# A minibinder against a bacterial DinB-like domain-containing protein

## The starting design and its interface

The starting design is a helical minibinder of 78 residues that meets its target, a bacterial DinB-like domain-containing protein, through helix 3, helix 4 and the loop between them. Nothing here has been made or assayed, so all structures and effects on binding are computed.

Target sequence: MAHVPRPVPGEIPAGYAVYADRVPAGEVDVLLERQGGHLAGLLAAIPEERGGFRYAPGKWSIKDLVGHLADTERIMAYRLLCVAREERTPLPGFEEDDYARAAQADARPLADLAEEFAAVRRSTLALVRGLAPGAWTRRGTVNGKQVSPADLAYVIAGHTIHHLEILQERYLGGGGLS

Starting binder sequence: GDEKLDKLFEEFMNDPDFLKRMKEKFLNGNEKEREKIKKILEKLKKKKKKKMEEGESFEKDVQKMFNLNDLIQEVAAQ

From helix 3, binder M52 rests on target V18 and Y19. In the loop, binder F58 sits among target Y19, T72, M76, V155 and H159. On helix 4, binder E59 forms a salt bridge with target R79, while binder V62, M65 and F66 cover the target's P13 to Y19 stretch. Binder K60 and D70 pair with target D97 and K145, respectively.

All mutations are in the binder. Each mutant is built on and compared with the template, meaning the best design so far.

## The loop and helix 4

G55->D/E56->H/F66->N increases predicted affinity and becomes the template. Binder D55 keeps the backbone hydrogen bond to target H162. Binder H56 still lies against target W60, although the glutamate's hydrogen bonds to target Y55 and Y171 are absent in this model. Binder N66 exchanges much of the phenylalanine's packing for hydrogen bonds to the backbone of target A14 and G15. An amide may suit that exposed backbone, but the three mutations cannot be credited separately.

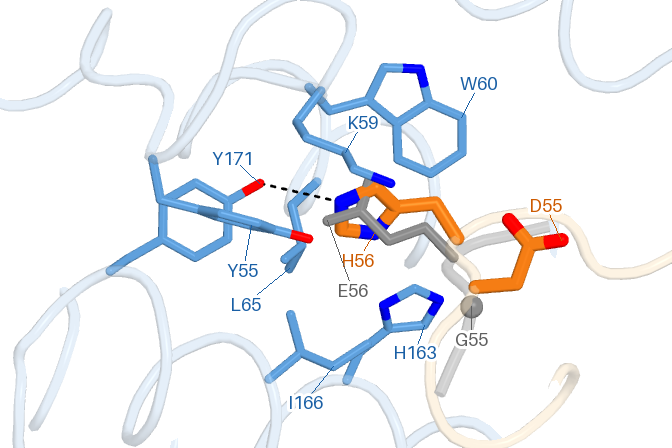
E56->H and G55->D near target Y55, W60 and Y171, with old side chains in gray, new ones in orange and target residues in blue. The close-ups each come from a single predicted structure, whose polar contacts are dashed; the description keeps to bonds found in a majority of the models.

E59->V/K60->L/V62->F scores far below the template and yields no reliable bound structure. Valine cannot reproduce binder E59's salt bridge to target R79 or its hydrogen bond to target N143. Phenylalanine may also be too large for binder V62's place against target G15, Y16 and Y19. Binder K60 has only glancing contacts to lose.

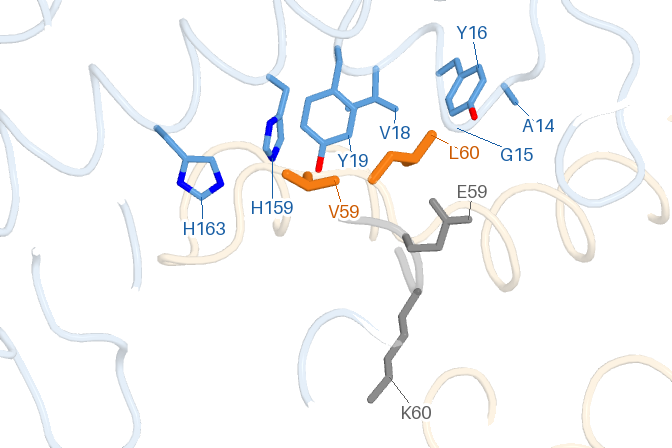
E59->V and K60->L, with the mutant laid onto the template's pose and target Y16, Y19 and H159 drawn.

N66->R is predicted to be strongly deleterious on its own, leaving the binder's position uncertain. The asparagine bonds to the target backbone and lies against target K145. Arginine is longer and would bring a positive charge beside that lysine, a plausible problem that neither phenylalanine nor asparagine poses.

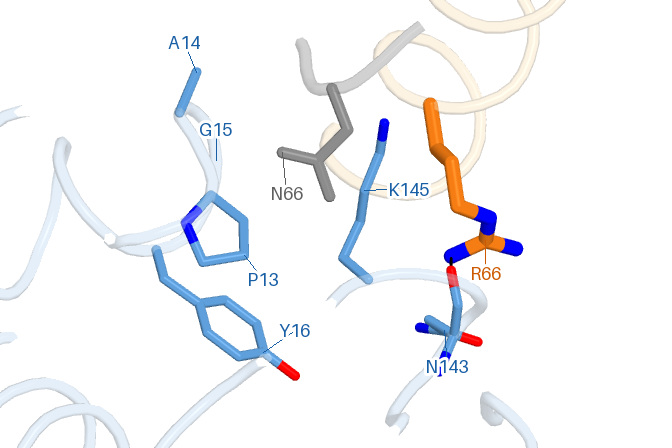
N66->R beside target A14, G15 and K145.

With V62->T, predicted affinity decreases. Threonine has nearly the shape of valine and touches the same target residues, G15, Y16 and Y19. The likely cost is chemical: a hydroxyl replaces a methyl against aromatic rings and gains no hydrogen bond to the target.

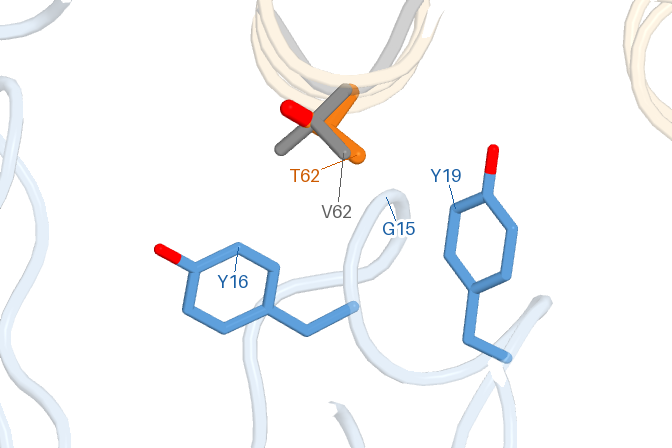
V62->T against target G15, Y16 and Y19.

## Contacts on either side of the loop

M52->L/E59->N/D70->W brings a large drop in predicted affinity, and no dependable complex emerges. The mutations remove the binder's charged partners for target R79 and K145 and reshape the side chain on target V18 and Y19. Any of these changes could be responsible.

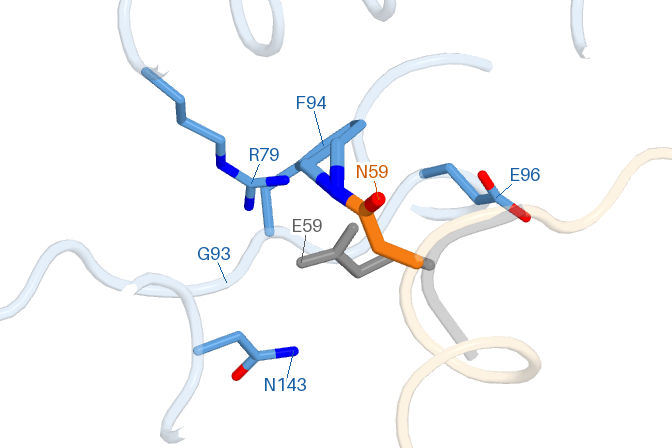
E59->N among target R79, F94, E96 and N143.

D55->Y/H56->D/K60->R scores below the template. Binder position 55 keeps its backbone bond to target H162, and position 56 stays on target W60. Binder R60 even makes salt bridges to target E95 and D97, which the lysine only brushes. The contacts do not explain the decline, a reminder that extra salt bridges need not improve a design.

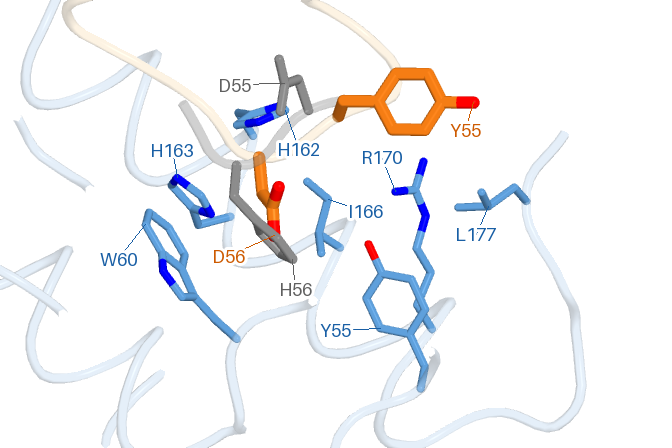
H56->D and D55->Y near target Y55, W60 and H162.

F58->L/E59->I is predicted to be highly deleterious, with no trustworthy placement of the binder. Leucine probably fills less of the largely hydrophobic pocket occupied by binder F58, and isoleucine offers target R79 no charge. Their separate costs are unknown.

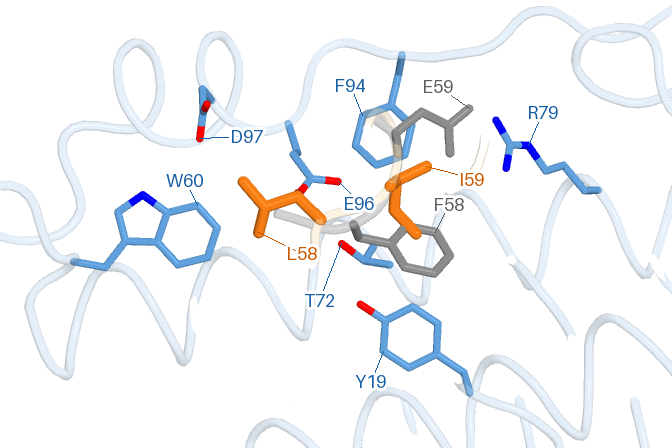
F58->L and E59->I with target Y19, T72, R79 and F94.

## The surface around target V18 and Y19

L8->A/E53->M scores above the template and replaces it. Binder position 8, in helix 1, has no stable contact with the target in either form. Binder E53 only grazes target R22 and H162, whereas M53 settles against target Y19 and R22. A flexible nonpolar chain suits a tyrosine ring and an arginine's hydrocarbon stem, making M53 the likelier contributor, though it is not tested alone.

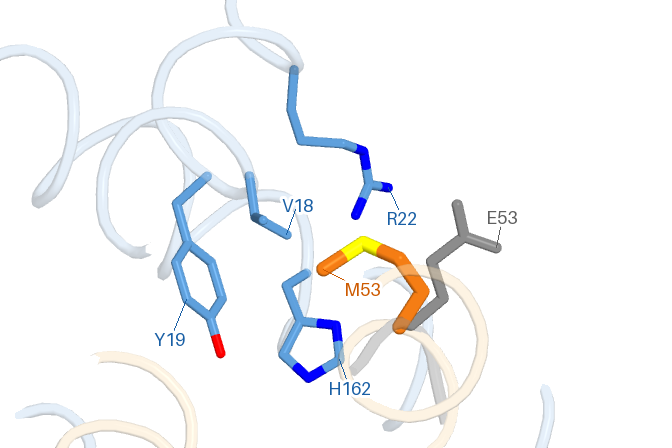
E53->M beside target V18, Y19 and R22.

M65->F is predicted to be neutral, so methionine stays. Both side chains cover target A14, G15 and V18, suggesting that this patch accepts either hydrophobic shape. Elsewhere, binder D55 gains a salt bridge to target K59, and binder M53 loses touch with target Y19.

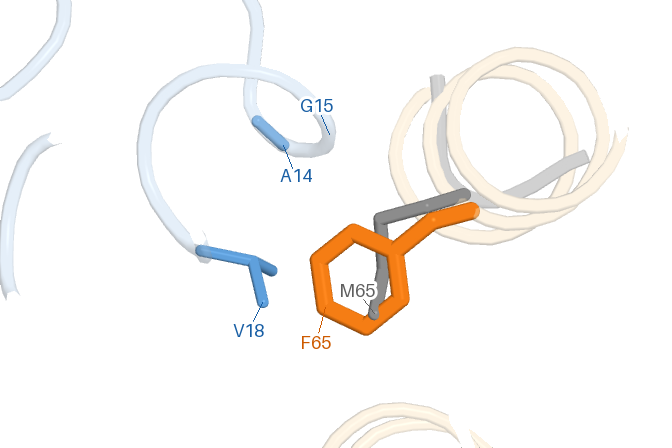
M65->F over target A14, G15 and V18.

For E59->N/M65->W, predicted affinity decreases sharply and the binding mode is unresolved. Asparagine again removes the charge facing target R79. Tryptophan may be too bulky for the patch that accepts phenylalanine, but the change at binder position 59 could be enough by itself.

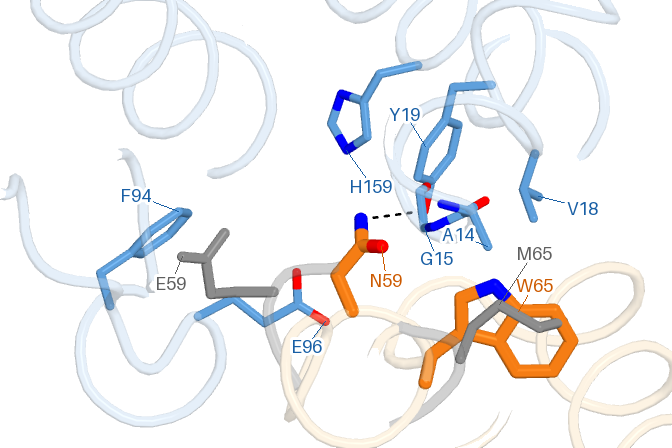
E59->N and M65->W with target A14, G15, V18, F94 and E96.

M52->K alone scores far below the template. The lysine leaves target V18 and Y19 for a salt bridge with target E169. Binder K49 also comes off target V18, and binder H56 loses the hydrogen bond to target Y171 that it makes in this template. The new ion pair apparently cannot make up for the lost packing.

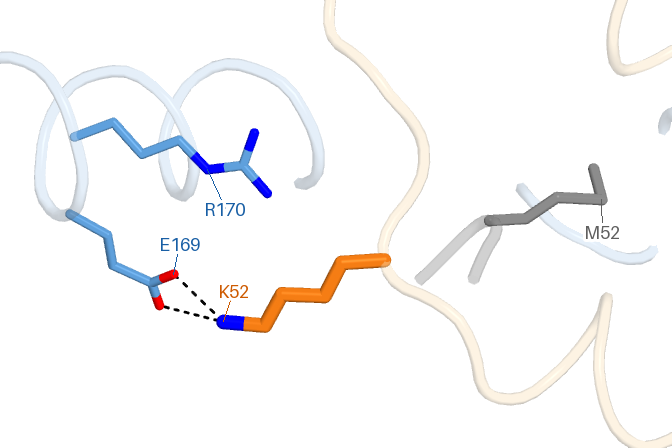
M52->K near target E169 and R170, with the template binder laid onto the new pose.

M52->W/M53->H is predicted to be deleterious. Binder W52 finds no consistent contact, and H53 merely skims target H162, so the packing of both methionines is gone. The backbone bond from binder D55 to target H162 is also lost. Hydrophobicity alone seems insufficient at position 52, where shape probably matters too.

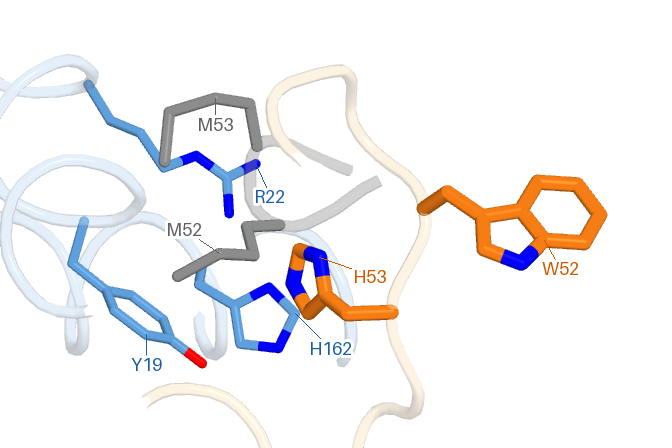
M52->W and M53->H near target Y19, R22 and H162, with the template binder laid onto the new pose.

## Helix 3 away from the target

K48->L is predicted to be beneficial and is carried into the template. Neither side chain makes lasting contact with the target, although binder D55 gains a salt bridge to target K59. Leucine may steady helix 3 by easing repulsion in a lysine-rich stretch, but the contacts do not establish a cause.

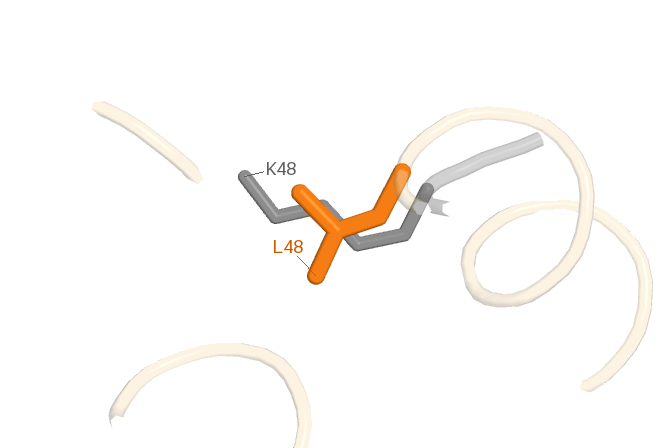
K48->L, with no target residue close enough to be drawn.

## The central pocket and its polar rim

E59->D/D70->N causes a steep fall in predicted affinity. Binder D59 still pairs with target R79, but the shorter side chain loses the hydrogen bond to target N143 and makes one to the backbone of target F94. Binder N70 gives up the salt bridge to target K145. Either loss may matter, and keeping the R79 pair does not rescue this mutant.

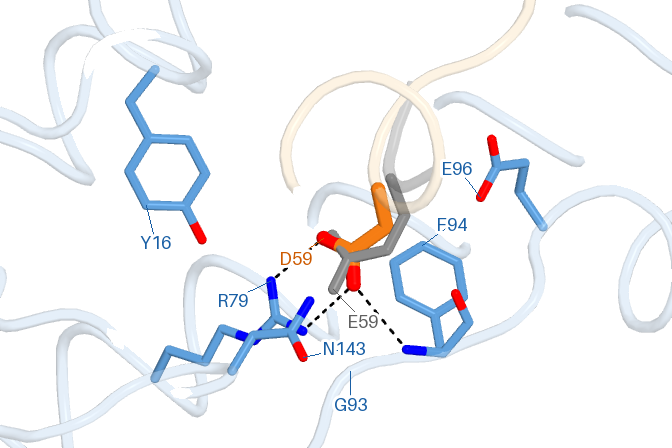
E59->D among target R79, F94, E96 and N143.

M52->L/E54->T/F58->R scores well below the template, a large loss. Binder L52 still touches target V18, and T54 makes a backbone bond to target R170. Binder R58, however, abandons the phenylalanine's pocket for target W60 and D97, while binder S57 shifts from target Y19 to target H68, H159 and H163. The vacated pocket is a likely cause, though the other mutations may contribute.

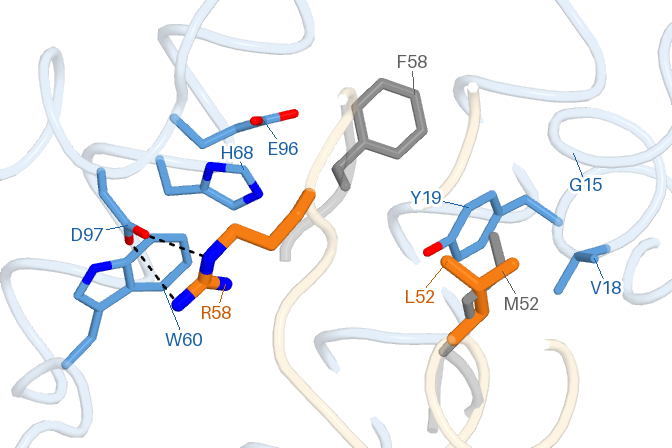
F58->R and M52->L with target V18, Y19, W60 and D97.

M52->Y/S57->N/E59->Y greatly decreases predicted affinity and gives no credible docked arrangement. Binder S57 bonds to target Y19 through its backbone, which asparagine could in principle preserve. The tyrosines look more disruptive, one replacing the methionine on target V18 and Y19 and the other removing the acid at target R79.

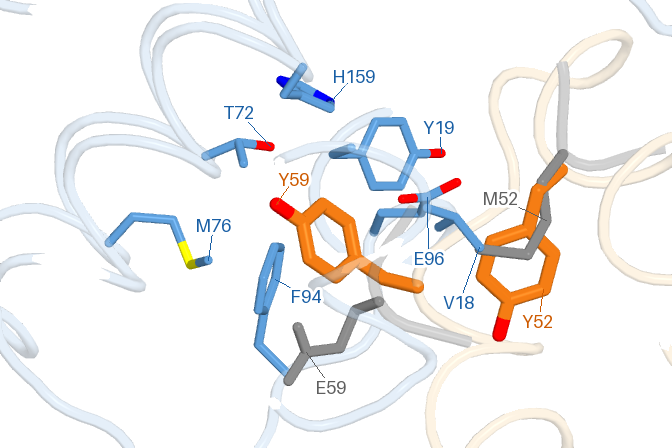
E59->Y and M52->Y with target V18, Y19, F94 and E96.

Q63->K leaves predicted affinity essentially unchanged, and the template keeps glutamine. Its hydrogen bond to target N143 gives way to a faint contact from lysine, suggesting that this bond contributes little.

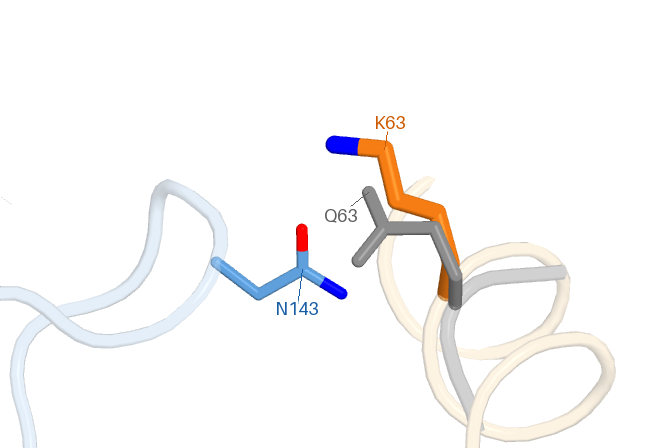
Q63->K beside target N143.

## The resulting design

The best design carries L8->A/K48->L/E53->M/G55->D/E56->H/F66->N. It scores far above the starting design, and its interface is predicted with confidence.

Final binder sequence: GDEKLDKAFEEFMNDPDFLKRMKEKFLNGNEKEREKIKKILEKLKKKLKKKMMEDHSFEKDVQKMNNLNDLIQEVAAQ

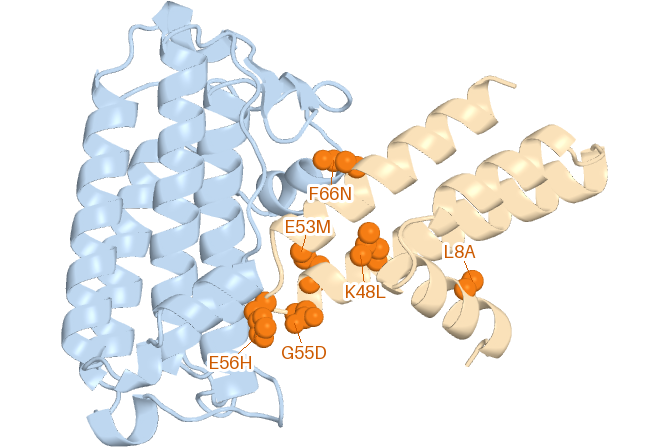
The whole final complex, with the target in pale blue, the binder in pale orange and side chains that differ from the start as orange spheres.

## What the target wants from a binder

The predictions favor a hydrophobic core with well-placed polar contacts around it. At the center, they favor binder F58 in the pocket formed by target Y19, T72, M76, V155 and H159, beside binder E59 reaching target R79 and N143. Every mutant that replaces either residue scores far lower, although each carries other mutations too.

Around target V18 and Y19, the preferred binder side chains are flexible and nonpolar: methionine at 52 and probably at 53. Binder position 62 favors the small, nonpolar valine, while 65 takes methionine or phenylalanine. Near target K145, the best design uses a neutral amide at binder position 66 to bond with the target backbone and an acid at 70 to pair with the lysine. Leucine is favored over lysine at binder position 48, outside the interface, and position 63 tolerates glutamine or lysine.

The clearest things to avoid in the binder are lysine at 52, arginine at 66 and threonine at 62, each predicted to be deleterious alone. More broadly, the predictions argue against trading hydrophobic packing for a new salt bridge.